# Designing an antibody Fv against a BED-type domain-containing protein

The starting design is an antibody Fv whose heavy and light chains both rest against a BED-type domain-containing protein, of which the sequence here may be just one domain. All structures are generated by a model, and all effects on binding are predicted from them rather than measured.

Target: MLQINTSKVSRWDQHGREHVVQVQRKGAQRTIRCDTCGWRKNAQFLPWLKAEEHLAEEHQATVDPSAG

Starting design: VH: QVQLVQSGAEVKKPGASVKVSCKASGYTLSGDFINWVRQAPGQGLEWMGWIDTNSGTTNYAQKVQGRVTMTADTSTSTAYMDLRSLRSDDTAVYYCARSLGDPLTNYYEPLTVWGQGTTVTVSS VL: DIVMTQTPLSLSVTPGQPASISCKSSQSLVASDGYTKLYWYLQKPGQPPQLLIYEADQRFSGVPDRFSGSGSGTDFTLKISRVEAEDVGIYYCMQMLQTPWTFGQGTKVEIK

Here is the predicted structure of the unmutated complex.
Amino acid sequence: MLQINTSKVSRWDQHGREHVVQVQRKGAQRTIRCDTCGWRKNAQFLPWLKAEEHLAEEHQATVDPSAG
Amino acid sequence: QVQLVQSGAEVKKPGASVKVSCKASGYTLSGDFINWVRQAPGQGLEWMGWIDTNSGTTNYAQKVQGRVTMTADTSTSTAYMDLRSLRSDDTAVYYCARSLGDPLTNYYEPLTVWGQGTTVTVSS
Amino acid sequence: DIVMTQTPLSLSVTPGQPASISCKSSQSLVASDGYTKLYWYLQKPGQPPQLLIYEADQRFSGVPDRFSGSGSGTDFTLKISRVEAEDVGIYYCMQMLQTPWTFGQGTKVEIK
Repeated sequence: MLQINTSKVSRWDQHGREHVVQVQRKGAQRTIRCDTCGWRKNAQFLPWLKAEEHLAEEHQATVDPSAG
Repeated sequence: QVQLVQSGAEVKKPGASVKVSCKASGYTLSGDFINWVRQAPGQGLEWMGWIDTNSGTTNYAQKVQGRVTMTADTSTSTAYMDLRSLRSDDTAVYYCARSLGDPLTNYYEPLTVWGQGTTVTVSS
Repeated sequence: DIVMTQTPLSLSVTPGQPASISCKSSQSLVASDGYTKLYWYLQKPGQPPQLLIYEADQRFSGVPDRFSGSGSGTDFTLKISRVEAEDVGIYYCMQMLQTPWTFGQGTKVEIK
């Protein structure tokens, strides 16, 4: 019996394509999963930072084209 | 890759205002909290507030409440801190620093990226 | 406001010797999610602060393993097993349990 919270980290690549990492928190468990490539990880610590790093490294998705 | 670059040093007289900019490069000002932290000469670190760059919601430290406005312009990836009615004890280095997180659950990751600091000198 | 108290405020260390810095909070820093919202920063001369330890005892990426954090609740310790010249600066503990975020007064570490 666990509370589940889901949020997302979105970044855009230079072609304007959005890439999303889903962040799921289920009790003390933190899991992250990339919607683009299916990469997933149990990220007990710093799941948002790890999601950002994945998007930048694997998908060159670092910006919002409208913002930058 | 992820950087925060601040505007240059300012010299002001008491009663004036100062607006410090903090430009993000290598990432989007979306889903961030941009925090402002100052440090008077020879003193420790003092948190001034943050802005949630998604909603524009702000949280200001009581000591500066009423004199500070924090804004973010996502189209230019730039956050701003405007401090009004300056006093000599506002002389400090002002840092911006970001944390990631989830505002809906009040989850904040640590301040991992800091700007280089902006020296503001207030003298009569 | 949560008050963060560091001791000592100044520490002069022979190179290669250990150093230990205490940080005490005015209330527990354990959040409802079970994590401890206590962080350690080093500010080297002329630089912005840099993160060393997060969640009381987790070393941030790139931080040498001679740095370690411990403690829970209200009592926390940063240890440097062997102080090197590059470790000179001011160490701050910080809480992020509730706003306003607050720092300890800082501990200046010098080489003697």

Numbering is sequential along each chain. CDR-H3 lies against the target helix containing W48, L49 and E52. Heavy-chain E109 hydrogen-bonds to the backbone of target W48 and L49, and heavy-chain R98 forms a salt bridge with target E52. The light chain covers target F45 and L46, and its D33 pairs with target R30. CDR-H1 meets the target's C-terminal loop at T62 to D64.

## Mutant 1

Heavy-chain G26->L and E109->S, with light-chain Y35->F, are predicted to weaken binding sharply. The model cannot place this mutant reliably, so only the old contacts offer clues. Serine is probably too short to replace the hydrogen bonds from E109 to the backbone of target W48 and L49, and phenylalanine lacks the hydroxyl that Y35 offers the backbone of target Q44. G26 only grazes target T62. The starting design stays.

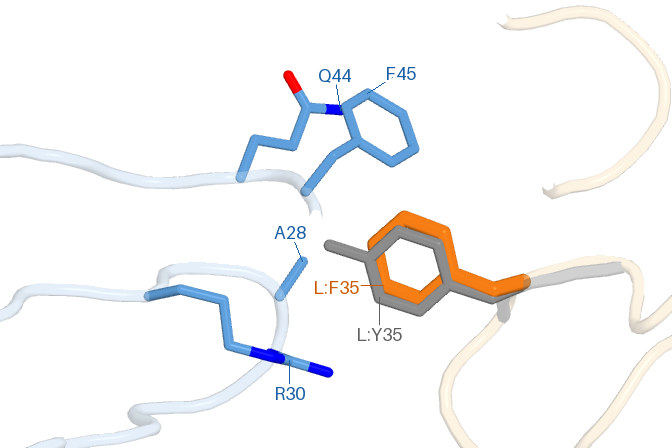
Light-chain Y35->F, overlaid on the earlier pose near target A28, R30, Q44 and F45, with the old side chain gray, the new one orange and target residues blue. Each close-up shows one of several predicted models, with close polar atoms joined by dashes; the discussion ignores those that don't recur across predictions.

## Mutant 2

Light-chain Y54->I, a framework substitution, is predicted to strengthen binding. Like tyrosine, isoleucine rests against target F45 and L46, so a smaller hydrophobic side chain seems sufficient for this greasy patch. Neighboring light-chain E55 gains a salt bridge with target R30, perhaps because it has more room, while light-chain Y35 loses its hydrogen bond to target Q44. This becomes the best design so far.

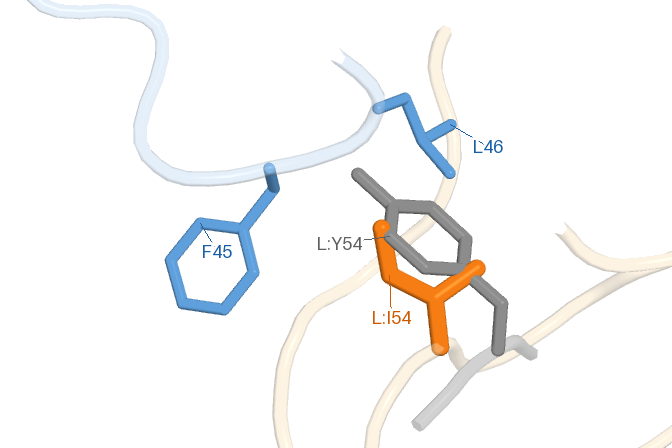
Light-chain Y54->I beside target F45 and L46.

## Mutant 3

A large loss of binding is predicted for heavy-chain R98->Q and Y107->W, and no dependable pose emerges. Glutamine removes the charge that pairs with target E52, although it also relieves a close approach to the positive target R11. Y107 sits among target R25, R30, P47 and W48, where tryptophan may be too bulky. Either could be responsible, and neither is kept.

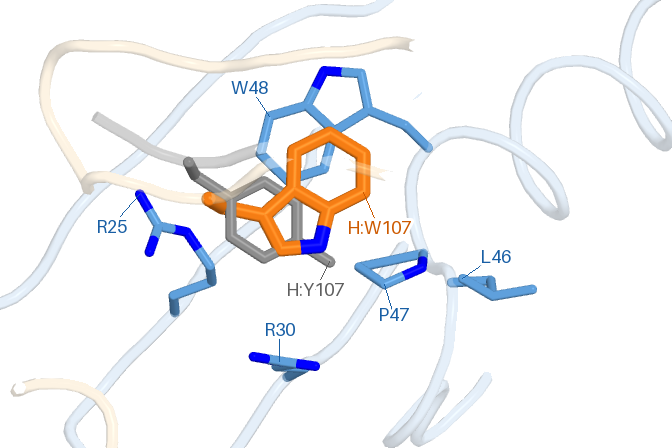
Heavy-chain Y107->W, overlaid on the earlier pose among target R25, R30, P47 and W48.

## Mutant 4

Together, heavy-chain S30->H and T105->I and light-chain I54->T are predicted to weaken binding. H30 keeps the hydrogen bond to target D64 but loses contact with A67. I105 lies against target N5 and R25, yet cannot hydrogen-bond to R25 as threonine does. The polar T54 loses target F45 and only brushes L46. Heavy-chain G101 also gives up a backbone hydrogen bond to target W48. These losses may add up, and the mutant is dropped.

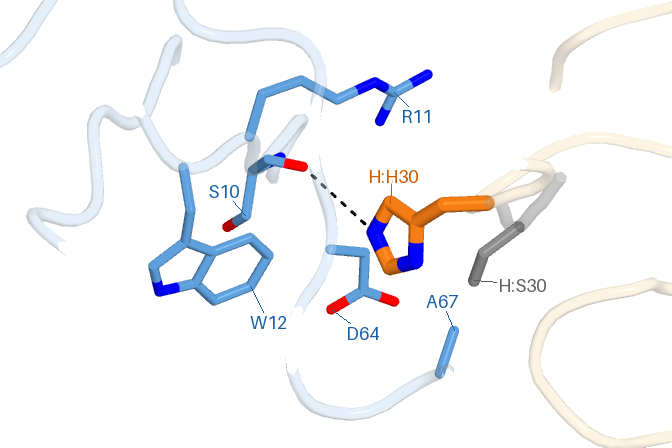
Heavy-chain S30->H near target R11, D64 and A67.

## Mutant 5

Heavy-chain R98->P and D102->L, combined with light-chain Y35->S, are predicted to weaken binding greatly, leaving the pose uncertain. Proline cannot pair with target E52 and may distort the base of CDR-H3. Leucine cannot make the hydrogen bond from D102 to target S7. Serine removes a ring that contacts target A28, R30, Q44 and F45. All three are discarded.

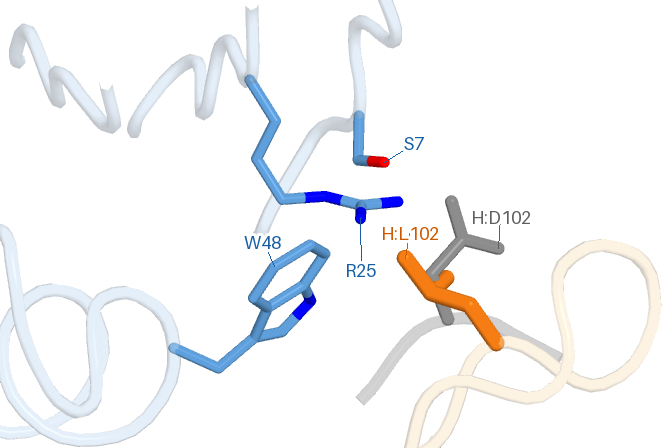
Heavy-chain D102->L, overlaid on the earlier pose near target S7, R25 and W48.

## Mutant 6

With heavy-chain E109->G and light-chain F60->D, predicted binding falls steeply and the model settles on no reliable arrangement. Glycine removes a carboxylate well suited to the exposed backbone NH groups at the start of the target helix. Aspartate puts a charge where F60 meets the hydrophobic target L46 and L49. Both plausibly hurt, and neither is carried forward.

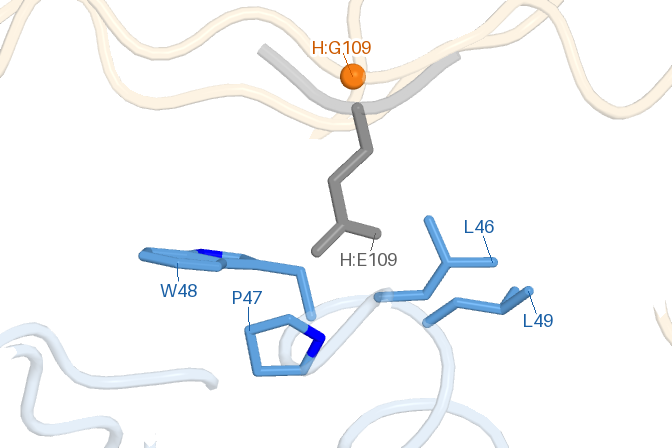
Heavy-chain E109->G, overlaid on the earlier pose beside target L46, P47, W48 and L49.

## Mutant 7

Heavy-chain Y27->R and D102->T are predicted to make binding much weaker. R27 rests against target T62, which tyrosine scarcely reaches. T102 stays against target W48 but loses the hydrogen bond to S7. The backbone bond from heavy-chain G101 to target W48 and the salt bridge from light-chain E55 to target R30 also disappear, suggesting a disturbance across both chains. The best design so far is unchanged.

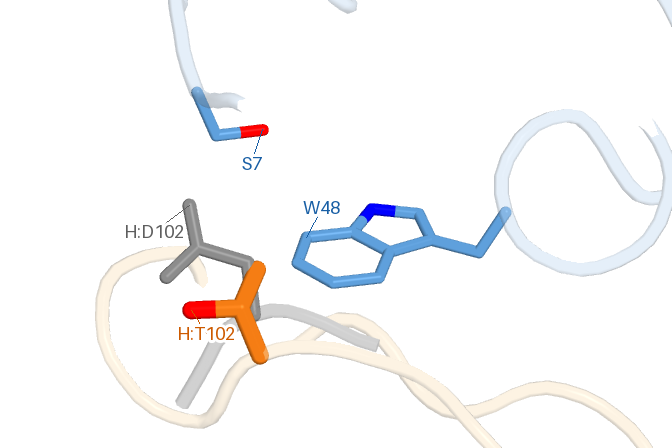
Heavy-chain D102->T beside target S7 and W48.

## Mutant 8

The prediction for heavy-chain D102->S with light-chain D33->N and F60->D is far weaker binding, without a trustworthy pose. Serine may not reach target S7, asparagine cannot form the salt bridge with target R30, and aspartate again replaces a ring lying against target L46 and L49. Their effects cannot be separated, and the mutant is set aside.

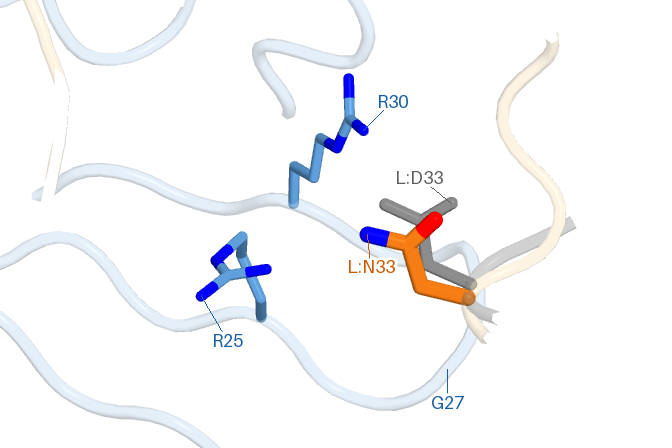
Light-chain D33->N, overlaid on the earlier pose near target R25, G27 and R30.

## Mutant 9

Heavy-chain D32->P and light-chain Y35->H are predicted to strengthen binding. H35 keeps the hydrogen bond to the backbone of target A28 and adds one to R30, though it loses contact with F45. A compact polar ring seems to suit this spot. Heavy-chain position 32 makes no lasting contact before or after, but proline may reshape CDR-H1, where Y27 now settles against target E52, A56 and T62. Either substitution could supply the gain, and both carry forward.

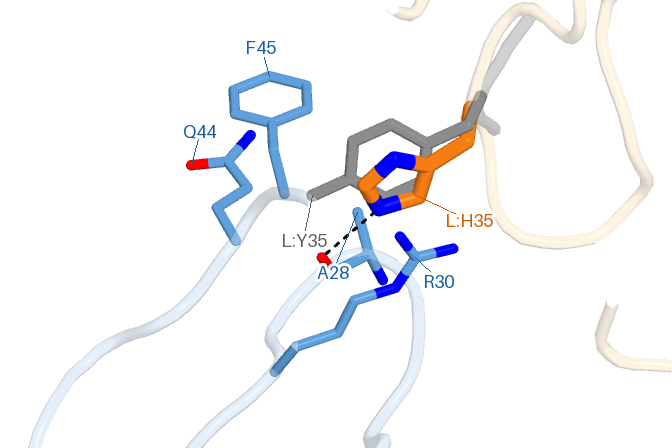
Light-chain Y35->H among target A28, R30, Q44 and F45.

## Mutant 10

Predicted binding strengthens with heavy-chain L104->Q and light-chain K37->Q and I54->V. K37 holds a positive charge near target R30, so a neutral glutamine that only skims R30 plausibly removes repulsion. V54 keeps the contact with target L46. Valine is about the size of the threonine in mutant 4, hinting that hydrophobicity matters more than bulk here. Heavy-chain position 104 has no persistent contact in either form. All three join the best design so far.

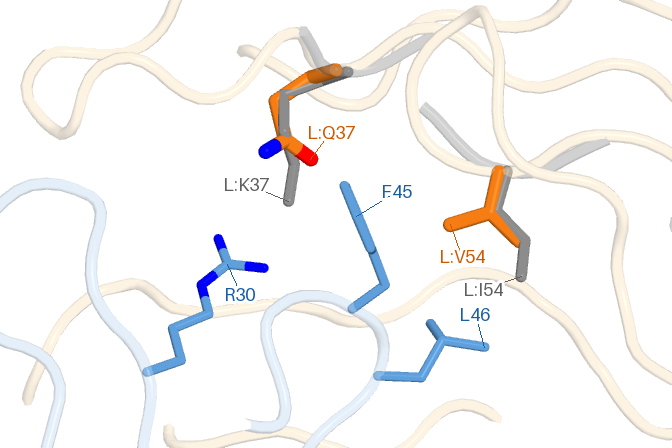
Light-chain I54->V and K37->Q near target R30, F45 and L46.

## Mutant 11

Heavy-chain Y27->W and Y107->P are predicted to weaken binding severely, and the model cannot dock the mutant with any certainty. Proline removes the ring that touches target R25, R30, P47 and W48, and it may bend CDR-H3. Tryptophan adds bulk beside target T62, with unknown effect. Neither is retained.

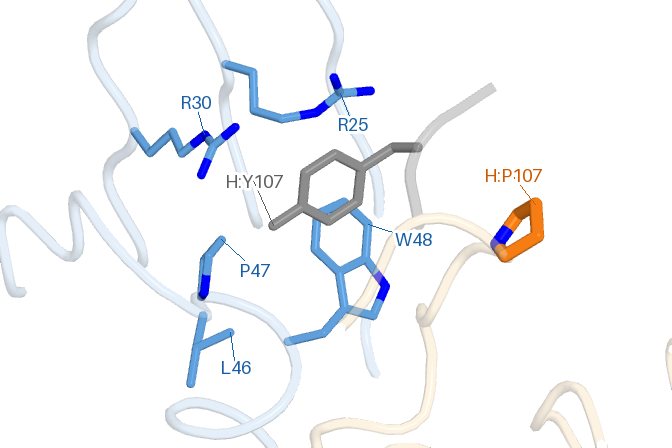
Heavy-chain Y107->P, overlaid on the earlier pose among target R25, R30, P47 and W48.

## Mutant 12

Stronger binding is predicted for heavy-chain Y27->A and S30->L. A27 gives up the contact with target T62. L30 forms backbone-to-backbone hydrogen bonds with target A67 and G68, whereas serine only grazes R11 and D64. Heavy-chain G31 also pairs with the backbone of target A67, and heavy-chain L29 nestles against target D64 and A67. Because the new bonds use the backbone, the gain probably reflects a better fit between CDR-H1 and the target's tail. Both substitutions are kept.

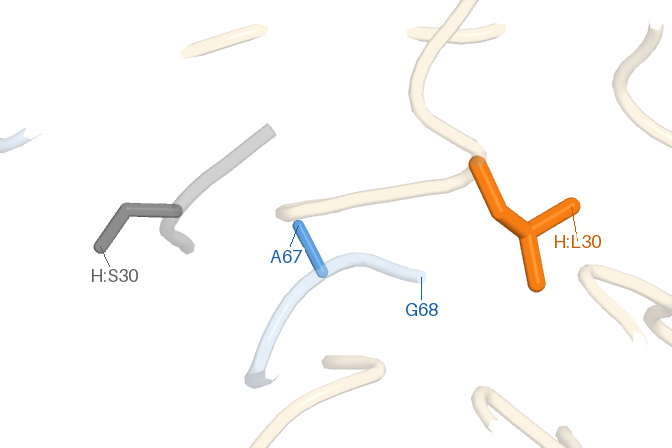
Heavy-chain S30->L beside target A67 and G68, with the previous binder overlaid on the new pose.

## Mutant 13

Heavy-chain N54->T, T105->Q and E109->F bring a large predicted drop in binding, with no credible pose. Phenylalanine is hydrophobic like target L46 and W48, but it cannot accept hydrogen bonds from the helix backbone. The other substitutions may disturb the contact of N54 with target S66 and the hydrogen bond from T105 to target R25. None is adopted.

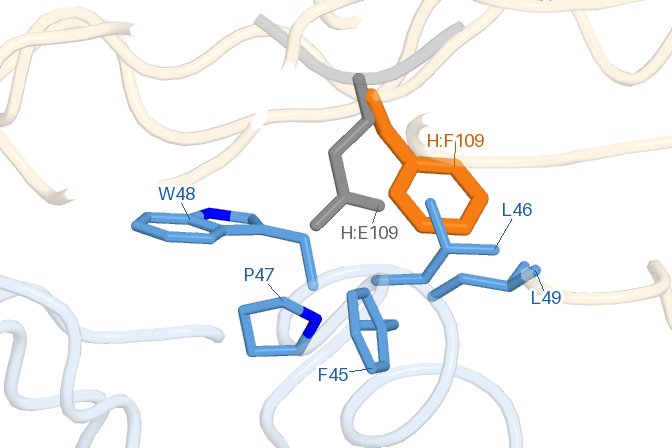
Heavy-chain E109->F, overlaid on the earlier pose beside target L46, P47, W48 and L49.

## Mutant 14

Heavy-chain G31->R, G101->Q and Y107->F are predicted to weaken binding considerably. R31 gains a salt bridge with target D64, but heavy-chain positions 30 and 31 lose their backbone bonds to target A67, and L29 loses its hold on D64 and A67. F107 keeps target R30 but loses R25, P47 and W48, so the tyrosine hydroxyl may help seat the ring. Q101, like glycine, only brushes target W48. The new salt bridge apparently cannot offset the losses, and the mutant is dropped.

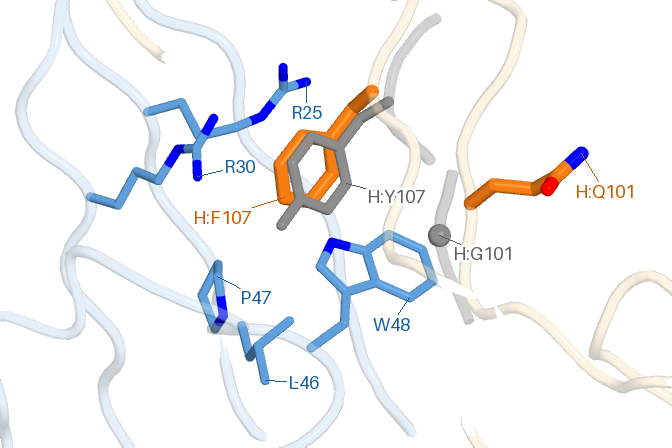
Heavy-chain Y107->F and G101->Q near target R25, R30, P47 and W48.

## Mutant 15

Binding is predicted to be much weaker with heavy-chain N54->Y and L100->F. F100 touches the same target residues as leucine, W48, L49 and E52, so its contacts explain little. Y54 trades target S66 for a hydrogen bond to D64 and contact with A67. Meanwhile, heavy-chain L29 loses target A67, and L30 loses its backbone bonds to A67 and G68. The larger tyrosine may displace the tail. Neither substitution is kept.

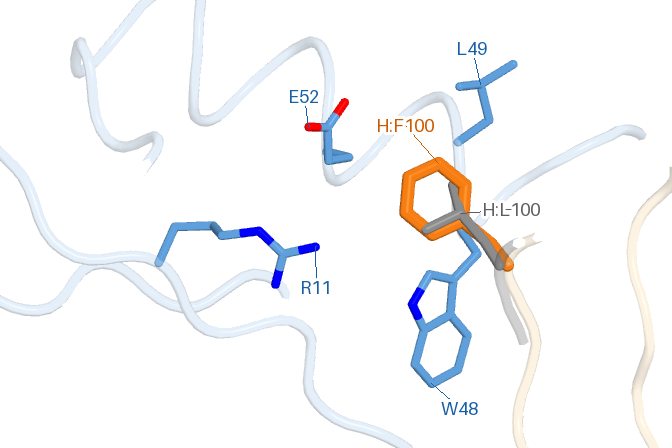
Heavy-chain L100->F among target R11, W48, L49 and E52.

## Mutant 16

Heavy-chain E109->T and light-chain F60->W are predicted to weaken binding drastically, and the pose is unresolved. Threonine, like the other replacements for E109, lacks a carboxylate to cap the target helix at W48 and L49. Tryptophan remains aromatic but may crowd target L46 and L49. The best design so far stands.

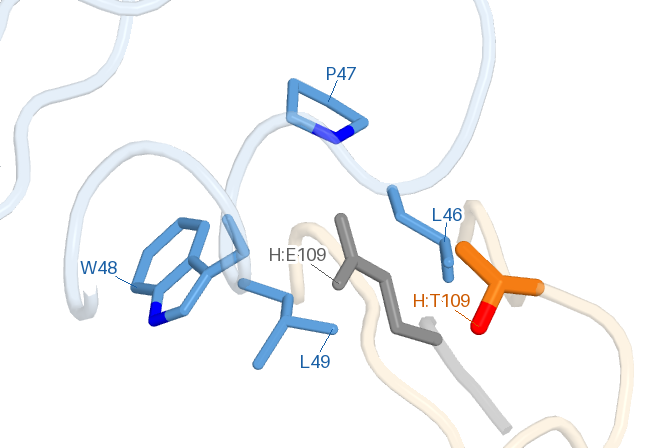
Heavy-chain E109->T beside target L46, P47, W48 and L49.

## Mutant 17

On its own, light-chain D33->N is predicted to weaken binding. D33 forms a salt bridge with target R30 and a backbone hydrogen bond with A28, while N33 only skims G27, A28 and R30. The shapes are similar, so the charge probably matters. Heavy-chain D102 gains a salt bridge with target R25, but heavy-chain L29, L30 and T53 lose contacts with the target's tail. The aspartate stays.

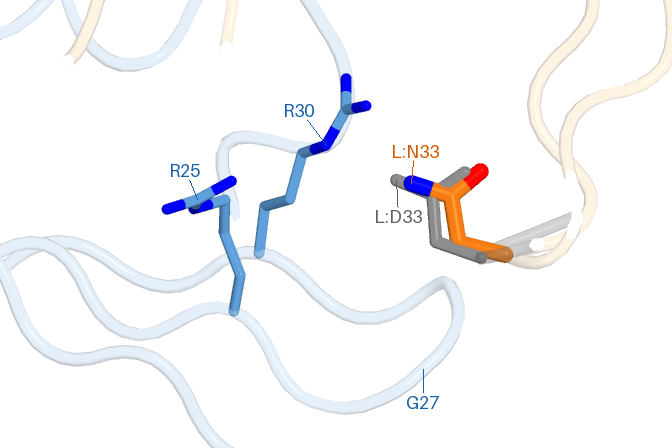
Light-chain D33->N near target R25, G27 and R30.

## The final design and what the predictions favor

The best design overall is mutant 12, which has a confidently modelled interface and is predicted to bind far more strongly than the start. It carries heavy-chain Y27->A, S30->L, D32->P and L104->Q, and light-chain Y35->H, K37->Q and Y54->V.

Final design: VH: QVQLVQSGAEVKKPGASVKVSCKASGATLLGPFINWVRQAPGQGLEWMGWIDTNSGTTNYAQKVQGRVTMTADTSTSTAYMDLRSLRSDDTAVYYCARSLGDPQTNYYEPLTVWGQGTTVTVSS VL: DIVMTQTPLSLSVTPGQPASISCKSSQSLVASDGHTQLYWYLQKPGQPPQLLIVEADQRFSGVPDRFSGSGSGTDFTLKISRVEAEDVGIYYCMQMLQTPWTFGQGTKVEIK

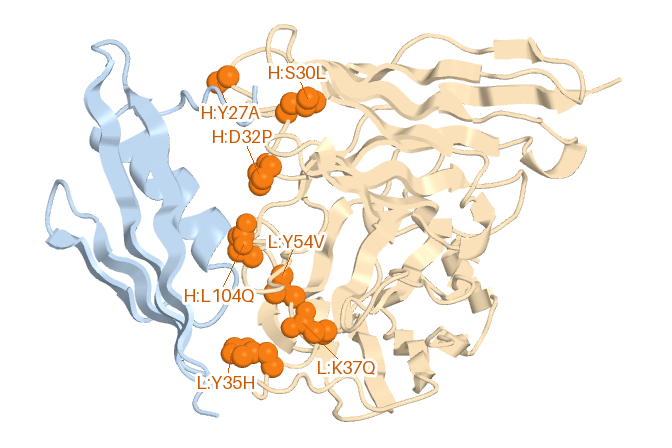
The final complex, with the target pale blue, the binder pale orange and side chains that differ from the start as orange spheres.

At the target helix, the predictions favor heavy-chain glutamate at 109 to cap the backbone, arginine at 98 to pair with target E52, and tyrosine at 107 and aspartate at 102 against target W48. Every mutant altering these positions is predicted to bind far more weakly, though each also carries other substitutions.

The hydrophobic target F45, L46 and L49 appear to suit a compact nonpolar residue at light-chain 54 and phenylalanine at light-chain 60. Around target R30, the favored light-chain residues are acidic at 33 and 55, histidine at 35 and neutral at 37. The target's tail, S66 to G68, is held largely through its backbone, with heavy-chain L29, L30, G31 and T53 alongside.

The predictions argue against removing acidic partners from target R30, placing polar or charged groups against target L46, and adding bulk at heavy-chain 31 or 54 at the expense of backbone pairing with the tail.